# Fitting a nanobody to an acidic face of a HicB-like antitoxin

This site posed a mixed chemical problem: a helix displayed hydrophobic side chains that invite burial, flanked by carboxylates that need water or polar partners. The target was a HicB-like antitoxin domain-containing protein from Lachnospiraceae, and the binder was a nanobody. All structures and effects on binding were computed, not measured.

Target: MTYYYPAVIRKKEDGYRVDVIDLEDCYGEGKTKEEALEDARYAGVNWLLVESEESMDFPRQTHLDDIVLGEGEEKTMLAFLMPKEGWDE

Starting nanobody: QVQLVESGGGSVQAGGSLRLSCAASGNISRIRSMGWFRQAPGKEREGVAALNTGDGKTYYADSVKGRFTVSLDNAKNTVYLQMNSLKPEDTALYYCAAYYVGLKSLKYLEELLGYWGQGTQVTVSA

Predicted structure:
Amino acid sequence: MTYYYPAVIRKKEDGYRVDVIDLEDCYGEGKTKEEALEDARYAGVNWLLVESEESMDFPRQTHLDDIVLGEGEEKTMLAFLMPKEGWDE
Amino acid sequence: QVQLVESGGGSVQAGGSLRLSCAASGNISRIRSMGWFRQAPGKEREGVAALNTGDGKTYYADSVKGRFTVSLDNAKNTVYLQMNSLKPEDTALYYCAAYYVGLKSLKYLEELLGYWGQGTQVTVSA
Repeated sequence: MTYYYPAVIRKKEDGYRVDVIDLEDCYGEGKTKEEALEDARYAGVNWLLVESEESMDFPRQTHLDDIVLGEGEEKTMLAFLMPKEGWDE
Repeated sequence: QVQLVESGGGSVQAGGSLRLSCAASGNISRIRSMGWFRQAPGKEREGVAALNTGDGKTYYADSVKGRFTVSLDNAKNTVYLQMNSLKPEDTALYYCAAYYVGLKSLKYLEELLGYWGQGTQVTVSA
């Protein structure tokens, strides 16, 4: 099962931060955009796994067009590939 | 990136005690949970104990409740596992784990993407 959520890429002094804006306290960091994006994917999968213990009614996606970017920010859609075995039984 | 270093393993007789330590370094401000799992030869890994660093809640496998205690020293970024009343079936390689997500149970301890130590051996003789 794959879930999709928008993320905002923010340049930092020594790297990047990627916030998955619909998932509370869910973000990645890295020296490159690619590293920060991958870190955010890991954070999102973990976030969804833990949330699924309470409910499978995950947060609604914010549409990319509704995201207002600050200076030097980018937006993208991230895919979160969930482990299949046992987690949704 | 998080680095974890376990210590405190060893050999004891049944009924004895050991205290495991796991020191975290690197990007520790993002850690939201720390825990312990173990693997005995020929068996699957199992979650033992975990602590949510945000709310302080702790979780234990039924096999260790009342005997093991997980705790955190925030000043040293170190999680401990106090193991009392040890039994031969507690013999295993014990691993420390750290996660950027706040655990609510032991259910997904192995499935979560996190950082692991190299493990410390605990051997309990009859």

Numbering is sequential along each chain and follows no antibody scheme. Residues belong to the binder unless marked as the target's. Each candidate was compared with the template, the best design so far, and its substitutions were carried forward only where stated.

## 1. R30N+R32E

In CDR1, R30 contacted target Y27 and formed salt bridges with target E29 and D39, while R32 paired with target D25. The substitutions were predicted to render the binder far less potent than the template. No reliable pose emerged, probably because both cations were lost and an acid was added facing an acidic patch.

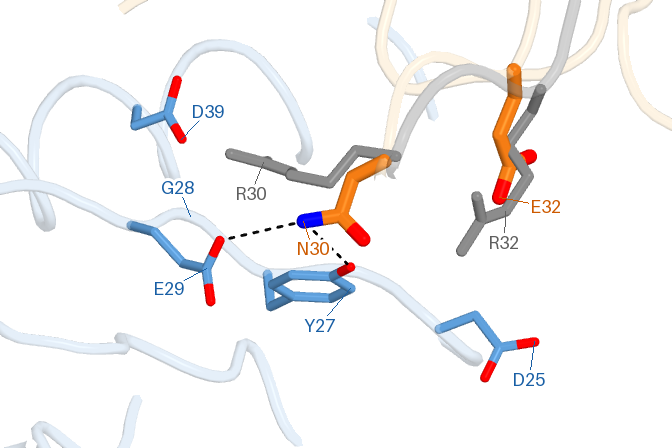
R30N+R32E near target D25, Y27, E29 and D39, with old side chains gray, new ones orange and target residues blue. These views use one predicted model apiece and draw its polar contacts as dashes; the discussion ignores those that don't recur across predictions.

## 2. Y100W

Y100, in CDR3, had no consistent target contact. The Y100W variant was modelled as a worse binder than the template. Its placement was uncertain, and the contacts did not explain the loss.

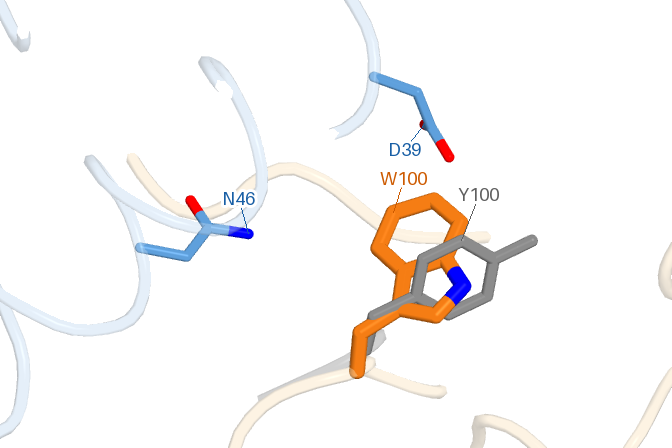
Y100W near target D39 and N46.

## 3. R32Y+K104G

R32 paired with target D25, while K104 in CDR3 lay against target V50 and E54 and formed salt bridges with target E51 and E54. The prediction here was much weaker binding. The nanobody found no dependable pose, plausibly because both loops lost charge pairs.

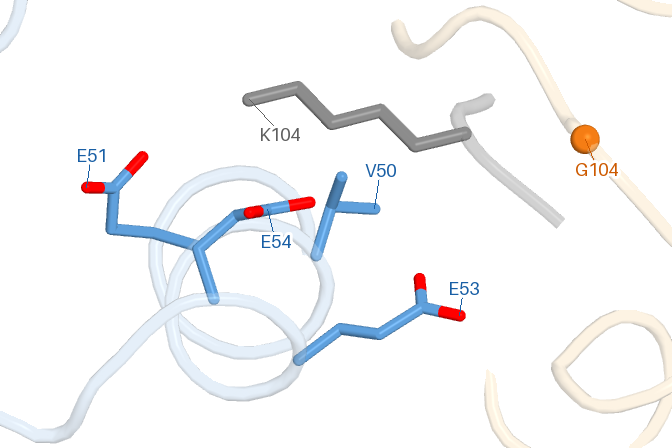
K104G near target V50, E51, E53 and E54.

## 4. L112Q+L113Y

In CDR3, L112 rested on target N46, L49 and V50. L113 touched target Y42, and its backbone hydrogen-bonded to target N46. Together the substitutions sharply lowered predicted potency. No clear pose remained; burying a polar glutamine may have been costly, though this pair could not separate the effects.

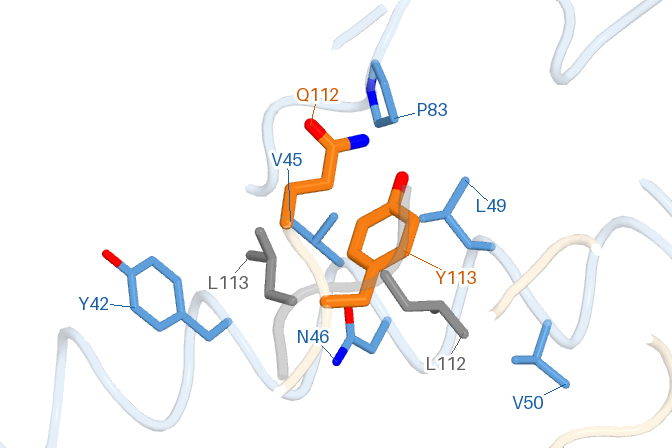
L112Q+L113Y overlaid on the template's pose, near target Y42, N46, L49 and V50.

## 5. V101I+Y108F

In CDR3, V101 touched target N46 and V50, while Y108 lay against target L49, E53 and W87 and hydrogen-bonded to that tryptophan's backbone. The variant was a better predicted binder and became the template. I101 additionally reached target W47, and F108 kept the packing without the hydrogen bond. Fuller hydrophobic contact may explain the gain, but neither substitution was tested alone.

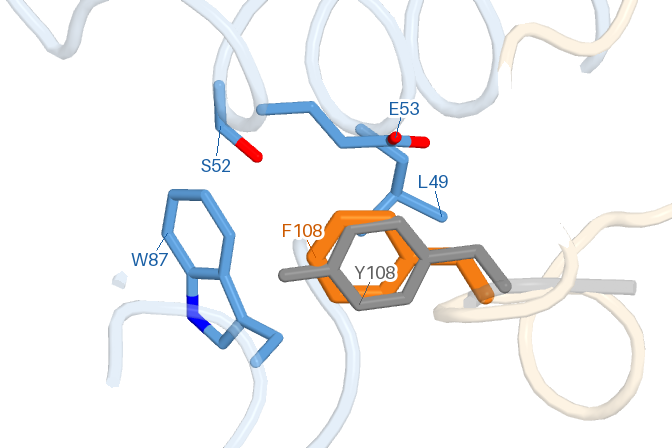
Y108F near target L49, E53 and W87.

## 6. L112Q+L113W

L112 touched target N46 and L49, while L113 met target Y42 and V45 and kept its backbone bond. This variant was expected to bind far worse. It could not be placed reliably, perhaps owing to polarity at 112, bulk at 113, or both.

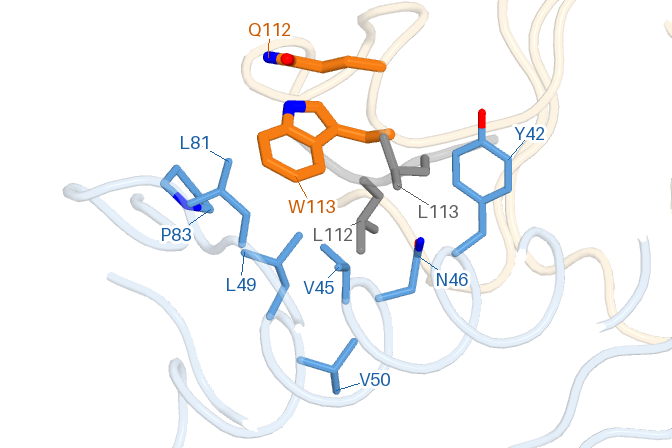
L112Q+L113W near target Y42, V45, N46 and L49.

## 7. K104R+L112F

K104 touched target V50 and paired with target E54; L112 sat on target N46 and L49. The substitutions left the modelled binder far less potent. Its pose was unresolved although charge and hydrophobicity were preserved, suggesting that shape mattered at one or both positions.

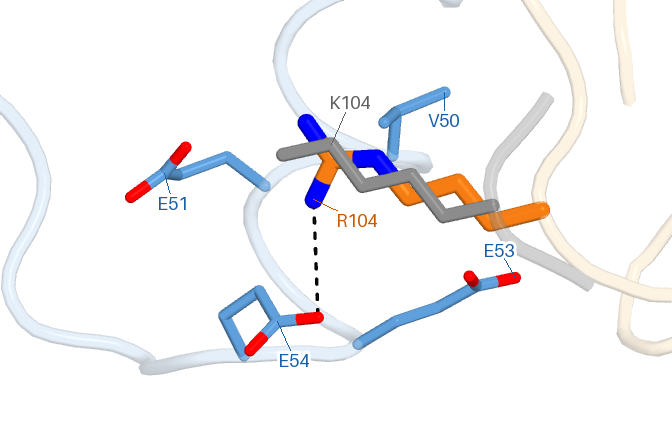
K104R near target V50, E51, E53 and E54.

## 8. F108I+L112Y

F108 covered target L49, E53 and W87, beside L112 on target N46 and L49. The variant was computed to be a much worse binder. No convincing complex formed, possibly because both changes disturbed the shared packing around target L49.

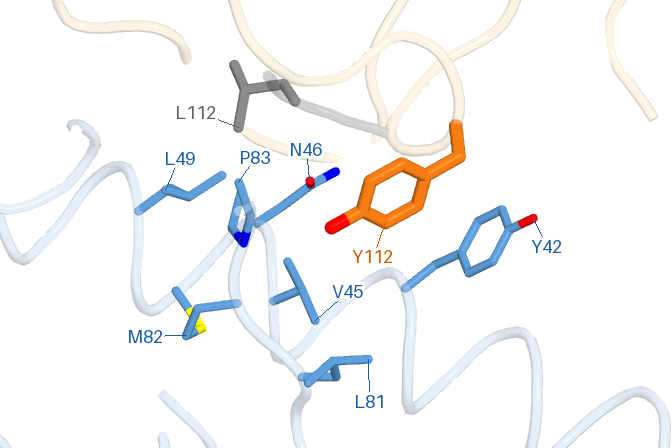
L112Y overlaid on the template's pose, near target V45, N46, L49 and P83.

## 9. L113Y

L113 contacted target Y42 and V45, with its backbone bonded to target N46. With tyrosine, predicted binding improved, and this became the template. Y113 retained those interactions and also packed against target N46, so the ring probably covered the helix more fully. In hindsight, L112Q was the likelier liability in candidate 4.

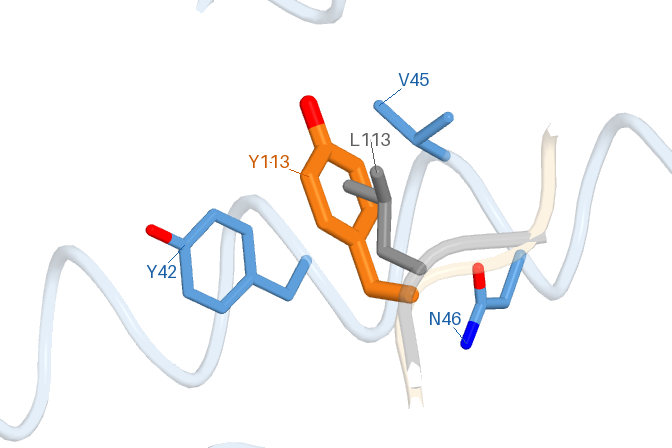
L113Y near target Y42, V45 and N46.

## 10. K104S

K104 lay across target V50 and formed a salt bridge with target E54. K104S was predicted to make the binder far less potent. No trustworthy pose remained, presumably because serine offered neither the charge nor the long aliphatic stem.

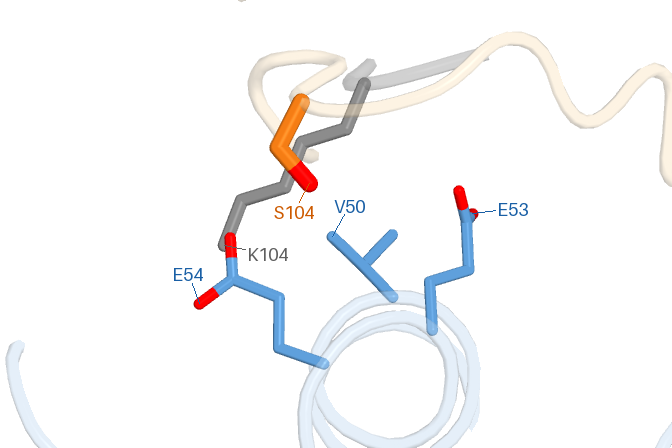
K104S overlaid on the template's pose, near target V50, E53 and E54.

## 11. Y100L+I101L

Y100 grazed target D39, and I101 touched target N46, W47 and V50. The variant was a far worse binder in the model. The pose shifted, L100 made no lasting contact, and L101 lost target W47. Leucine's different branching may have fitted poorly, though Y100L could also have contributed.

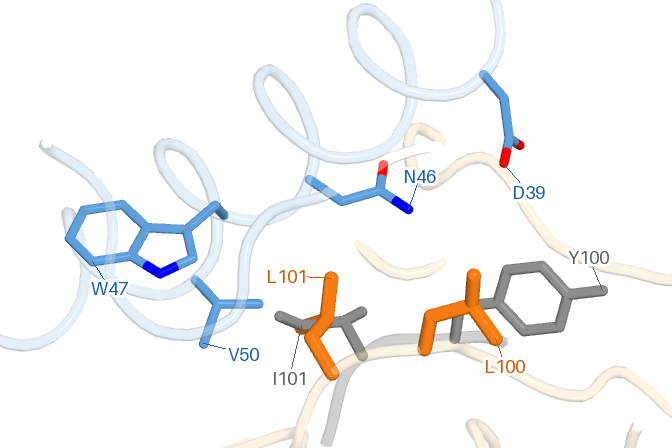
Y100L+I101L near target D39, N46, W47 and V50.

## 12. S29R+G102S

S29 in CDR1 had no stable target partner, and G102 in CDR3 only brushed target V50. This candidate was expected to bind better and became the template. R29 formed a salt bridge with target E29, while S102 remained marginal. The new charge pair was a plausible cause, although it was not isolated.

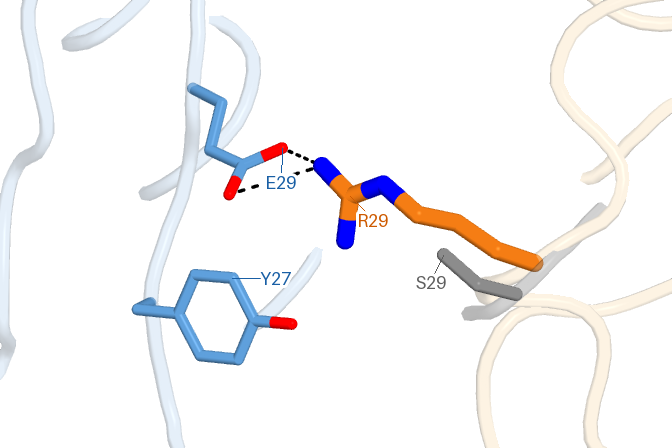
Binder S29R near target Y27 and E29.

## 13. I101F+Y113L

I101 contacted target N46 and V50; Y113 covered target Y42 and V45, its backbone bonded to target N46. The substitutions greatly reduced computed potency. The pose became uncertain. Earlier templates had tolerated L113, so crowding by F101 seemed the larger problem, though the reversion probably cost something too.

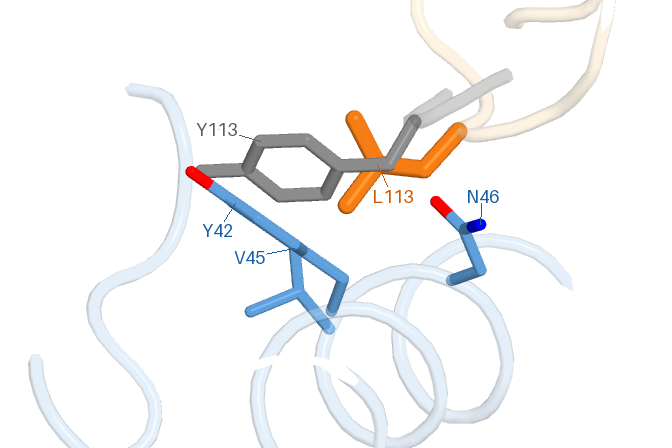
Y113L near target Y42, V45 and N46.

## 14. R29Y+S105L

R29 paired with target E29, and S105 in CDR3 hydrogen-bonded to target E53. The variant was a much poorer predicted binder. Y29 only hydrogen-bonded to target E29, and L105 packed against target E53. K107 gained a salt bridge to target E53, and F108 and L112 reached target V50, but F108 lost target W87 and E111 lost target P83. The gains apparently could not offset the lost polar interactions and loop contacts.

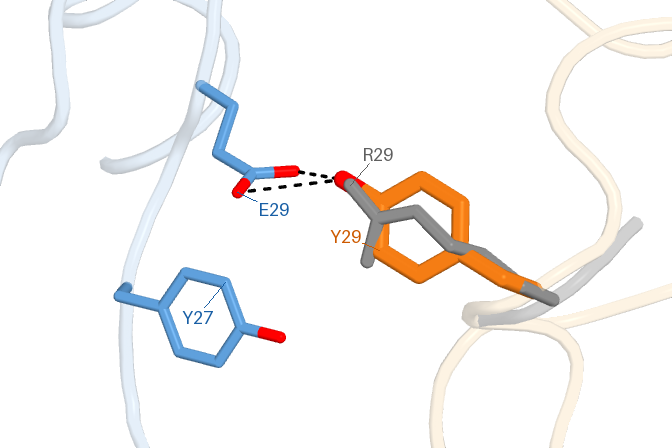
Binder R29Y near target Y27 and E29.

## 15. L112N+Y113V

L112 rested on target N46 and L49, and Y113 on target Y42 and V45. Modelled binding here was far worse. No settled pose appeared; a polar residue beside a shortened one probably left the helix poorly covered.

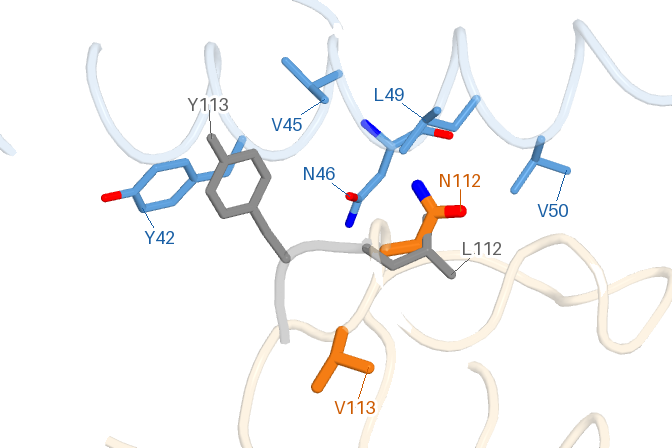
L112N+Y113V overlaid on the template's pose, near target Y42, V45, N46 and L49.

## 16. L112P

L112, against target N46 and L49, was now changed alone. Proline was predicted to render the binder far less potent. The complex was ill defined, consistent with lost packing or a distorted CDR3 backbone.

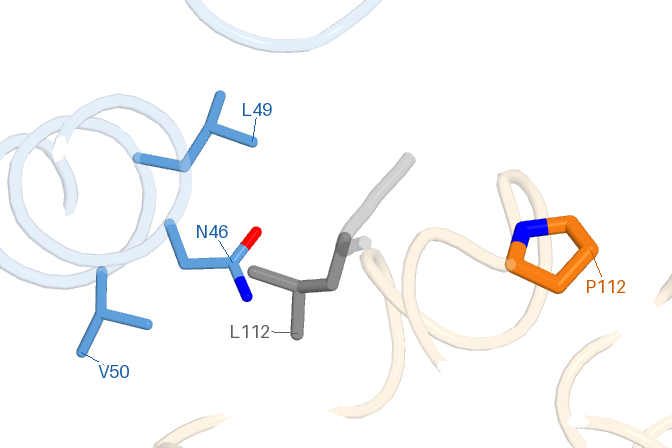
L112P overlaid on the template's pose, near target N46, L49 and V50.

## 17. L112G

Glycine removed the side chain that touched target N46 and L49. The variant was computed to be a far worse binder. It lacked a reliable pose, suggesting that leucine's packing mattered, though added flexibility may also have hurt.

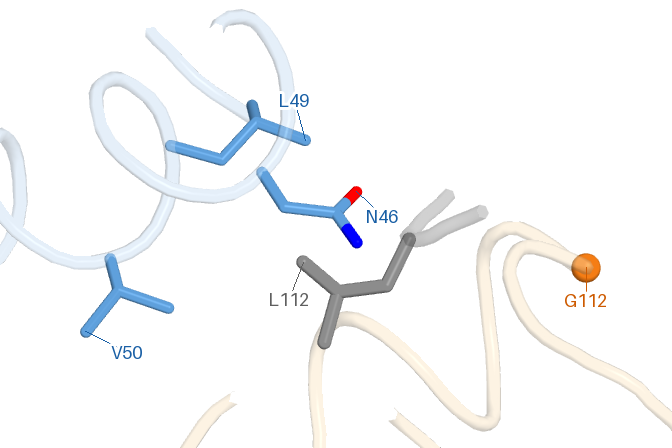
L112G overlaid on the template's pose, near target N46, L49 and V50.

## 18. F108Y+E111L

F108 touched target L49, E53 and W87, while E111 in CDR3 met target P83. This variant was expected to bind better and became the template. Y108 kept the packing without regaining its original hydrogen bond, and L111 contacted target L49, P83, G86 and W87. Replacing an acid with leucine plausibly suited this largely nonpolar patch, though the two effects were not separated.

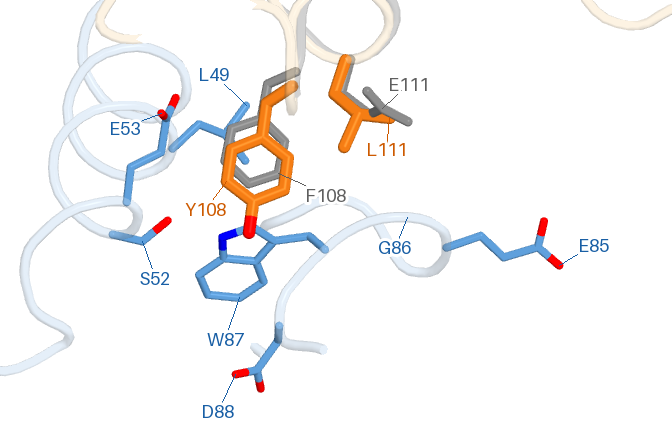
F108Y+E111L near target L49, E53, G86 and W87.

## The best design and what the target favored

Candidate 18 was best overall, with a confidently modelled interface and far better predicted binding than the start. It carried S29R+V101I+G102S+E111L+L113Y.

Final nanobody: QVQLVESGGGSVQAGGSLRLSCAASGNIRRIRSMGWFRQAPGKEREGVAALNTGDGKTYYADSVKGRFTVSLDNAKNTVYLQMNSLKPEDTALYYCAAYYISLKSLKYLELLYGYWGQGTQVTVSA

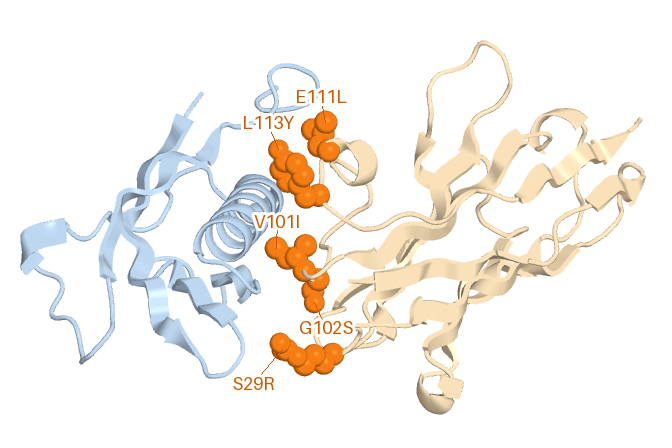
The final complex, with the target pale blue, the binder pale orange and side chains that differ from the start as orange spheres.

The predictions favored cations and polar groups facing the target's acids: R29 at target E29, R30 at target E29 and D39, K104 at target E51 and E54, and the S105 hydroxyl at target E53. On the helix and nearby loop they favored closely fitted packing: I101 at target W47 and V50, an aromatic ring at 108 and leucine at 111 around target L49 and W87, L112 on target N46 and L49, and Y113 over target Y42 and V45.

They disfavored shortening K104 to serine, and every candidate that replaced L112, whether with something polar, aromatic or smaller. On the weaker evidence of paired substitutions, they also argued against removing the CDR1 arginines or putting leucine or phenylalanine at 101.